Designing a minibinder against a mycothiol-dependent maleylpyruvate isomerase domain

The target is the mycothiol-dependent maleylpyruvate isomerase metal-binding domain-containing protein from Actinomycetes: MSEVGARAWFELASTGVLAVADAISSEQLDRPGLGEWDVRSLLGHTSRAFVTLVDYVGREPGPDVELVGTAGYYAAARALPSGDAAVAERGRAAGRALGDDPWSAVHAAADRALRVVHESADGTPAVTPFGTLVLADYLPTRALELTVHGLDLARATGQEPPAELVEACVPAVALCARISPGQAPQVLLALTGRTVLAPGFSLL

The starting binder is an 83-residue miniprotein: MNMAAFQRLINKRGMLPAIIEKLLRLFLAAHPGKTDDDFFALMEEQFPASARSRAARRRRGEPSSLSLDPDERMENVMEKAAA

Co-folded model of the target and the binder:
Amino acid sequence: MSEVGARAWFELASTGVLAVADAISSEQLDRPGLGEWDVRSLLGHTSRAFVTLVDYVGREPGPDVELVGTAGYYAAARALPSGDAAVAERGRAAGRALGDDPWSAVHAAADRALRVVHESADGTPAVTPFGTLVLADYLPTRALELTVHGLDLARATGQEPPAELVEACVPAVALCARISPGQAPQVLLALTGRTVLAPGFSLL
Amino acid sequence: MNMAAFQRLINKRGMLPAIIEKLLRLFLAAHPGKTDDDFFALMEEQFPASARSRAARRRRGEPSSLSLDPDERMENVMEKAAA
């Protein structure tokens, strides 16, 4: 039985993020967003989901690592040390790169990414800095970024999540479980009211 | 190559061999005077620092990581290897 596919999920998440972005006032851009990011930096970081799609999909694969599967990509990345300071600076830089009209910049990035997704087959290579995987496996990673950070943006700006973002949460939860299947029973018990999750619990 | 250090990254950290080799090649290209031992020391140094950073954020009630994006993890290690 077919579920919400990655393309439909990406479209829902994109629509949701744009709706949230449209309701952000210029005054809110400098307010706290997520951790050490202000709203502008969080928005900039979120928009990298669009930018990376445009940049990586359809490139010629080099002599690069072949990555297999969405969950495999997350697993390969999770085996690496994190670099929170570098991530924080990249988000601030991404926020600055949105320029004086961040709403237009985010919309333009989303429009370009949606066109790439529409025009590219599932088997099209996505040549990431990490390695190469097919669009079908890369696209869910972009949709998850948009879904979670769409919620982060909504929270930071006092918005209720739009309907499209709420719908996008369903495949997002499913992917999180696939990434960490050993933790899925614990999550399911909590979701069905049998137990509670500890503060700071994460499948990622 | 220091095969024991290579194997430790695989066994203890779960790193893919091809990824370790890619990062090593970048490191050696960026640092002609350094060795594979220097690379393995650099990589092993990053894991405890990452763990301390995540633990500190959790104690402050912050998200355990700022970004969920696997692209970000890879960009970080590529930059470290090439720096």

The site combines the target's helical arginines R48, R90 and R142 and tyrosines Y73, Y74 and Y138 with loops carrying L34 to W37, D64 and V65, L80 to G83, and P129 and F130. The binder meets it mainly with helices 2, 3 and 4 and the loop leading into helix 4. All structures and effects on binding described here are computed, not measured. Each variant is compared with the working design, the best so far.

1. With M43F and S53H in helix 3 and E75W in helix 4, the binder is predicted to bind more weakly. F43 packs on target P81 as methionine did, but H53 loses serine's hydrogen bond to target D84. W75 trades salt bridges with target R48 and R90 for a hydrogen bond to target Y56 and packing on P129. Binder S50 also loses a hydrogen bond to target S82, so the new contacts may not repay the polar ones lost.

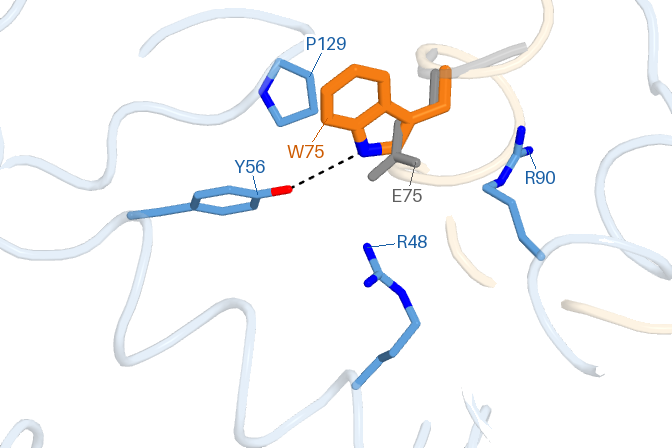
E75W with target R48, Y56, R90 and P129; in the close-ups the old side chain is gray, the new one orange and the target's residues blue. The close-ups each come from a single predicted structure, whose polar contacts are dashed; the description keeps to bonds found in a majority of the models.

2. D69N, just before helix 4, is combined with E72Q and M74K within it, and predicted affinity decreases sharply. No reliable pose emerges, so only the old contacts can guide us. The amides remove the charges that pair D69 with target R142 and E72 with target R48 and R90. Lysine puts a charge where M74 packs on the nonpolar target residues L80, P129 and F130. Any of these could be costly.

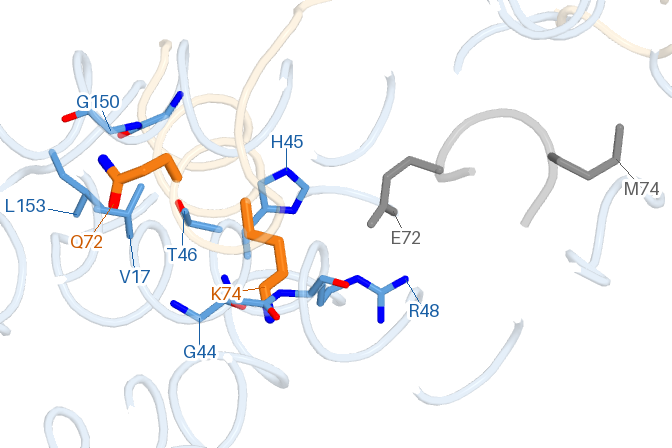
E72Q and M74K, laid onto the working design's pose, with target residues including H45, R48 and H149.

3. The loop mutations M15D and D69A, with E75P in helix 4, give a variant that ranks far lower. It cannot be placed with confidence. Aspartate is a poor substitute for M15's packing on target A79 and L80, and alanine cannot pair with target R142. Proline removes E75's salt bridges and, lacking a backbone NH, may disturb the helix.

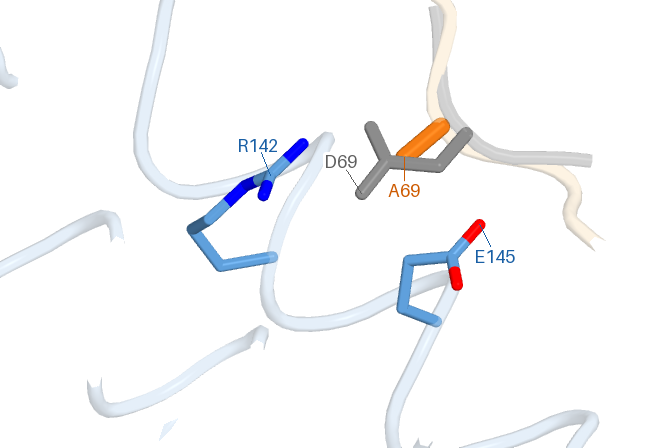
D69A with target R142 and E145.

4. S67D and D69P in the loop, together with N76Y in helix 4, are expected to make a much weaker binder. Its position is uncertain. In the working design, S67 hydrogen-bonds to target H45, and N76 to target R90 and the backbone of G83. A tyrosine ring may be too bulky so close to the target backbone, while proline both removes D69's charge and constrains the loop.

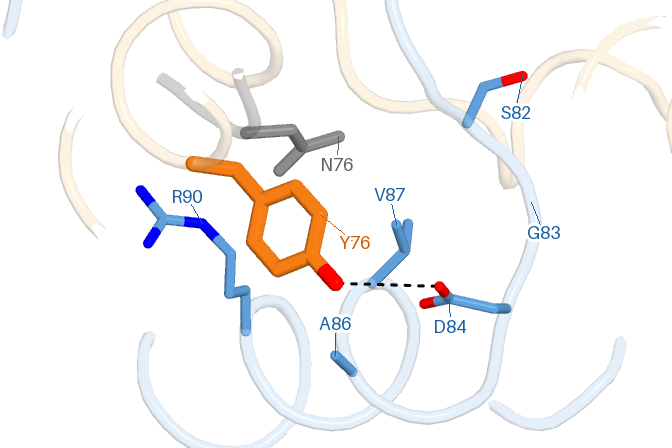
N76Y with target S82, G83, D84, A86, V87 and R90.

5. With L66F in the loop and E72D and M74L in helix 4, the modelled interface deteriorates. F66 keeps target W37 and A88 and adds G35, E36 and V87, but leaves L34. The shorter D72 still pairs with target R90 and packs on V87, losing H45 and R48. L74 retains methionine's partners. Binder R57 also loses its salt bridge to target E36, and binder R73 its hydrogen bond to the target A77 backbone. The cost cannot be assigned to one mutation.

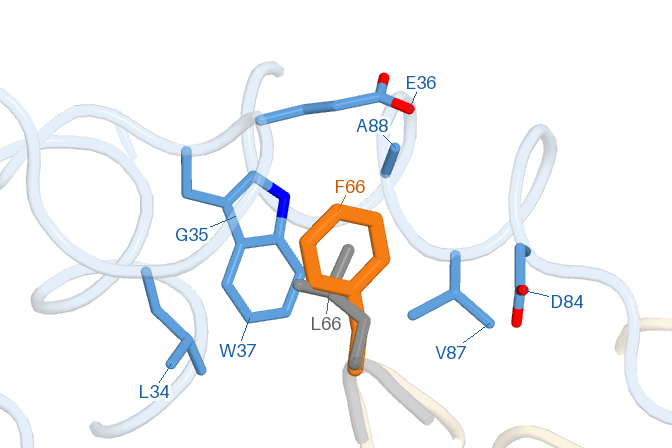
L66F with target residues including L34, E36, W37, V87 and A88.

6. The loop mutation L66W comes with P70L and R73Y in helix 4, and the variant is predicted to bind far more weakly. There is no dependable pose to inspect. Tryptophan may crowd leucine's place against target L34, W37 and A88. P70 packs on target Y73 and Y74, and proline suits the start of a helix. Tyrosine is unlikely to reproduce R73's hydrogen bonds to the backbone of target A77 and L80.

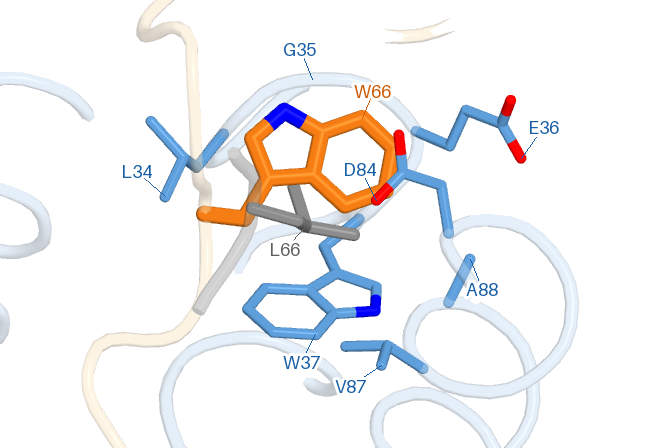
L66W with target residues including L34, W37, V87 and A88.

7. For P63L and D69R in the loop, plus E79T in helix 4, predicted affinity decreases greatly. The binding mode is unresolved. P63 had rested on target L34, and threonine cannot keep E79's salt bridge to target R90. Arginine at position 69 might suit nearby target E145, but it would also face the positive charge of target R142, a plausible source of repulsion.

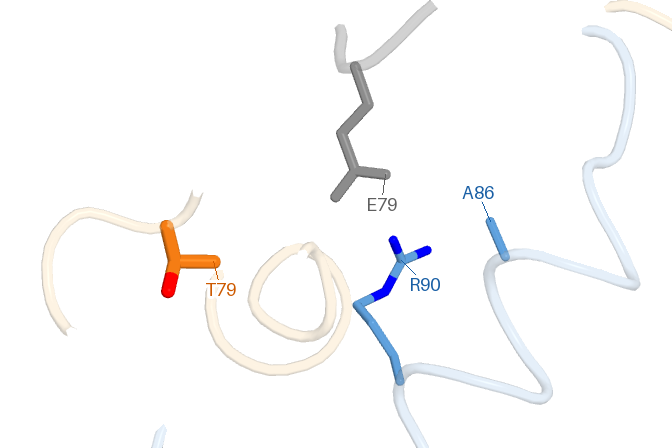
E79T, laid onto the working design's pose, with target A86 and R90.

8. F47V in helix 3, with L66Y and D69T in the loop, ranks much lower. No trustworthy complex is obtained. Valine offers less surface than F47 to target L80 and P81, and tyrosine enlarges position 66. Every replacement of D69 so far has accompanied a large predicted loss, which suggests that its salt bridge matters, although it has never been changed alone.

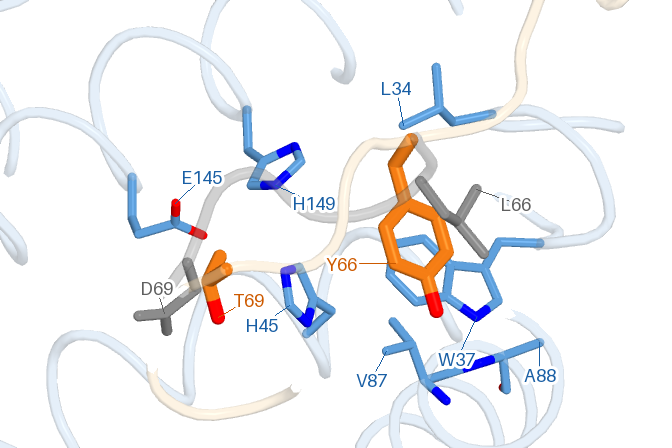
L66Y and D69T, laid onto the working design's pose, with target residues including L34, W37, H45 and E145.

9. L16K in the loop before helix 2, F47S in helix 3 and E79S in helix 4 make the modelled interface deteriorate severely. None of the new residues holds a steady contact. L16 had only grazed the target, but F47's packing on target L80 and P81 and E79's salt bridge to target R90 are gone. Binder A18 and I19 also leave target V65. New contacts, such as binder L23 on target F130, suggest a shifted fit that compensates poorly.

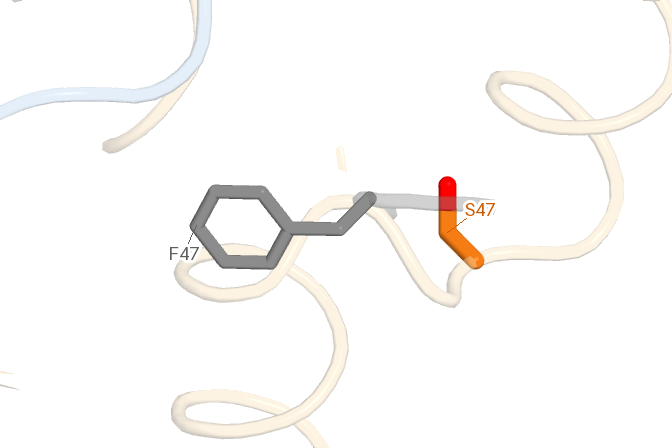
F47S, with the old binder laid onto the new pose and no target residue close enough to be drawn.

10. With R13E in helix 1, G14F just after it and M78Y in helix 4, the expected result is a far weaker binder. Its placement is unreliable, and the old contacts explain little: R13 and G14 only brush target A79, and M78 only brushes target P129. Replacing a glycine at the end of a helix may strain the binder's own fold.

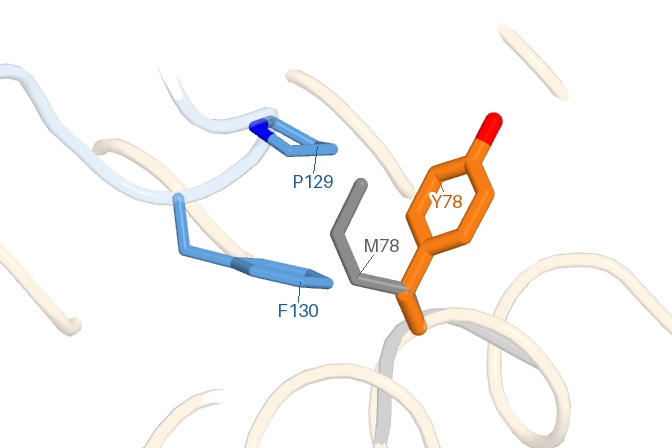
M78Y with target P129 and F130.

11. Combining S53T in helix 3, L68E in the loop and M74Q in helix 4 leads to a steep decrease in predicted affinity. The pose is again in doubt. Threonine retains a hydroxyl that could bond to target D84. Glutamate, however, brings a charge where L68 packs on target V148 and L204, and glutamine, like lysine earlier, puts a polar group at M74's nonpolar patch.

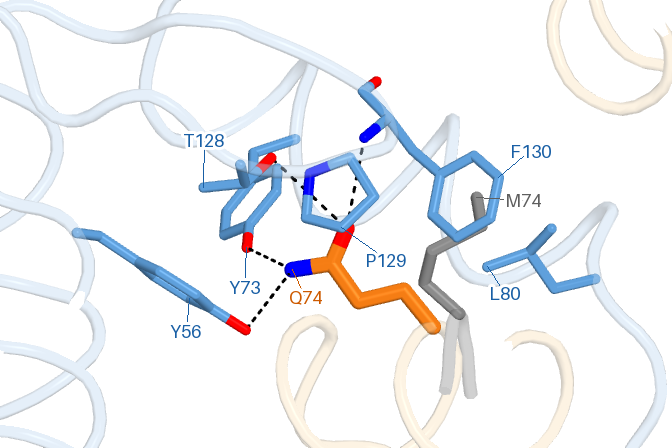
M74Q with target residues including L80, P129 and F130.

12. With A4E in helix 1, S64A in the loop and E75L in helix 4, the binder is predicted to bind more tightly. Neither E4 nor A64 makes steady contact. L75 gives up the salt bridges to target R48 and R90 and packs on R90 and P129, while binder M43 leaves target P81. An arginine's hydrocarbon stem can support a nonpolar neighbor, and leucine may fit here better than the larger tryptophan, though its effect is not isolated. This becomes the working design, with all three mutations.

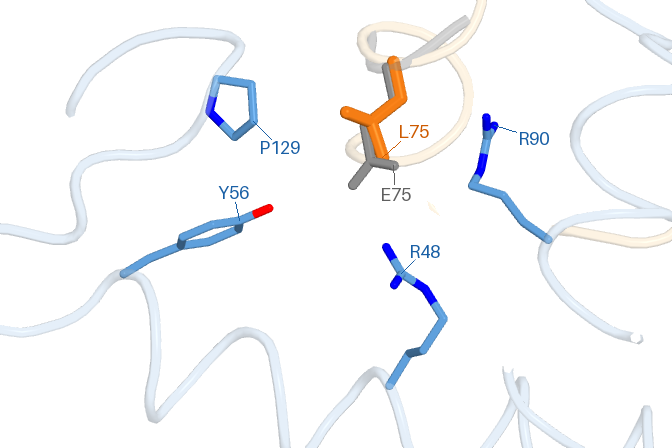
E75L with target R48, Y56, R90 and P129.

13. I19W in helix 2, L66E in the loop and L75E in helix 4 rank far lower. The model cannot settle on a pose. Glutamate at 75 was compatible with the starting complex, so suspicion falls more on the other two. Tryptophan may overfill I19's place against target V65 and F130, and E66 would bring a negative charge into mostly nonpolar packing beside target E36.

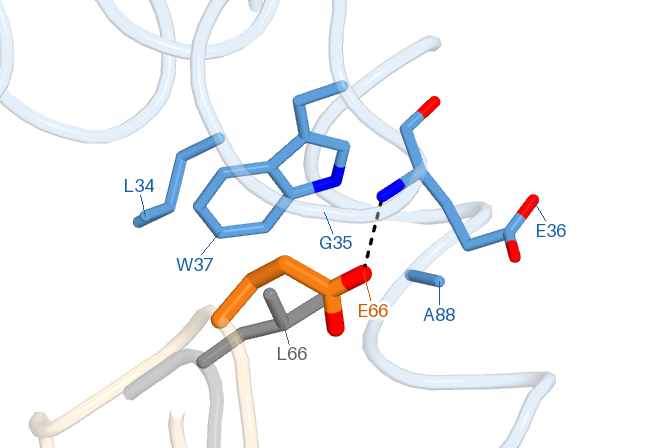
L66E with target L34, G35, E36, W37 and A88.

14. A variant carrying R13K in helix 1, K22S in helix 2 and E62K in the loop is predicted to bind much more weakly. It has no convincing pose. R13K is a conservative change at a marginal contact, and E62K removes a like charge near target E36. The likelier liability is serine, which cannot replace K22's salt bridge to target D64 and is probably too short for its hydrogen bond to the target P129 backbone.

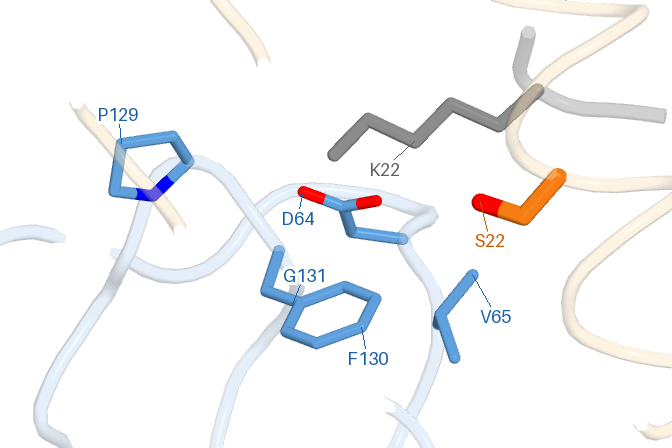
K22S, laid onto the working design's pose, with target D64, V65, P129, F130 and G131.

15. With P48A in helix 3, L68N in the loop and E72D in helix 4, the modelled interface improves. A48 stays clear of the target, though alanine may steady the helix. N68 keeps target L204 but loses V148. D72 pairs with target R90 and packs on V87, giving up H45 and R48. Elsewhere, binder M43 regains target P81, F47 adds target A79 and S53 packs on target D84, so the gain may come from a better-seated helix 3. E72D also appeared in variant 5 and deserves no individual credit. All three mutations enter the working design.

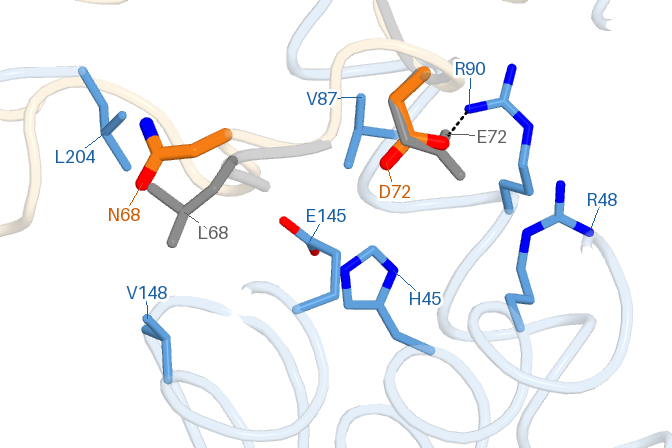
E72D and L68N with target residues including H45, R48, V87, R90, V148 and L204.

16. For F47W and S53Y in helix 3 and L66Q in the loop, predicted affinity decreases. W47 keeps the same partners, while Y53 packs on target D84 without serine's hydrogen bond. Q66 hydrogen-bonds to the backbone of target L34 and E36 but loses packing on L34 and A88. Binder M15 also leaves target A79 and L80. As in variant 1, a ring at 53 accompanies the loss of a hydrogen bond from binder S50 to target S82, hinting that a small residue fits better.

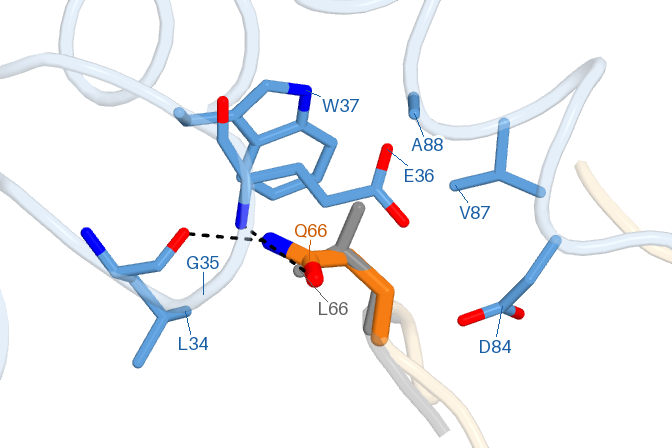
L66Q with target residues including L34, E36, W37, V87 and A88.

17. E45S in helix 3, with D72E and R73K in helix 4, leaves predicted affinity about the same. Binder position 45 makes no steady contact either way. E72 regains target H45 and R48, keeps R90 and leaves V87. K73 preserves the hydrogen bonds to the backbone of target A77 and L80 but no longer packs on S82. Both conservative swaps appear tolerated together, and the working design is unchanged.

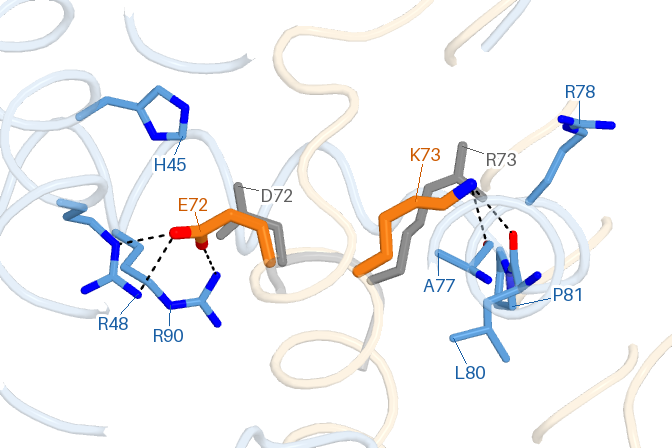
R73K and D72E with target residues including H45, R48, A77, L80 and R90.

The best design is variant 15, which carries A4E, P48A, S64A, L68N, E72D and E75L. It ranks far higher than the start, and its interface is predicted with confidence. Its sequence is: MNMEAFQRLINKRGMLPAIIEKLLRLFLAAHPGKTDDDFFALMEEQFAASARSRAARRRRGEPASLSNDPDDRMLNVMEKAAA

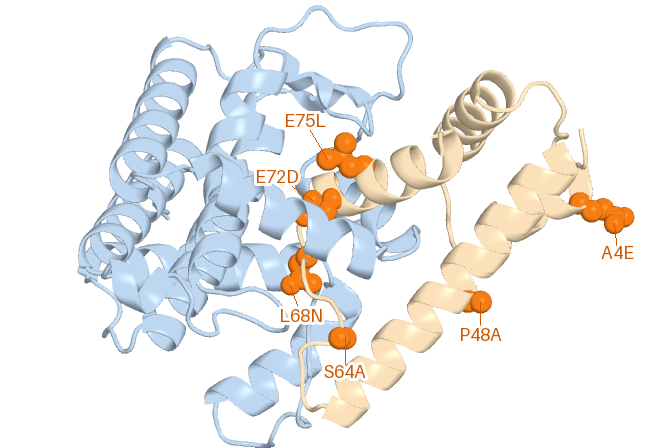
The whole final complex, with the target pale blue, the binder pale orange and the side chains that differ from the start as orange spheres.

Because mutations always came in groups, the preferences at single positions remain inferences. The predictions favor a binder whose helix 4 and preceding loop present acids to the target's arginines: D69 for R142, and aspartate or glutamate at 72, along with E79, for R90. Binder D71, never varied, also pairs with target R142 and bonds to target Y73 and Y138. Arginine or lysine at 73, and asparagine at 76, supply hydrogen bonds to the target backbone. Farther out, the predictions favor K22 opposite target D64 and a small serine at 53 beside target D84.

For packing, they favor leucine at 66 against target L34, W37 and A88, phenylalanine at 47 against target L80 and P81, methionine at 74 against target L80, P129 and F130, and leucine at 75 against target R90 and P129. Binder M15, I19 and P70 complete this nonpolar surface. The changes to avoid, on these predictions, are removing the charge at 22, 69 or 79, shrinking 47, making 66 or 74 polar, and placing aromatic rings at 53 or 66.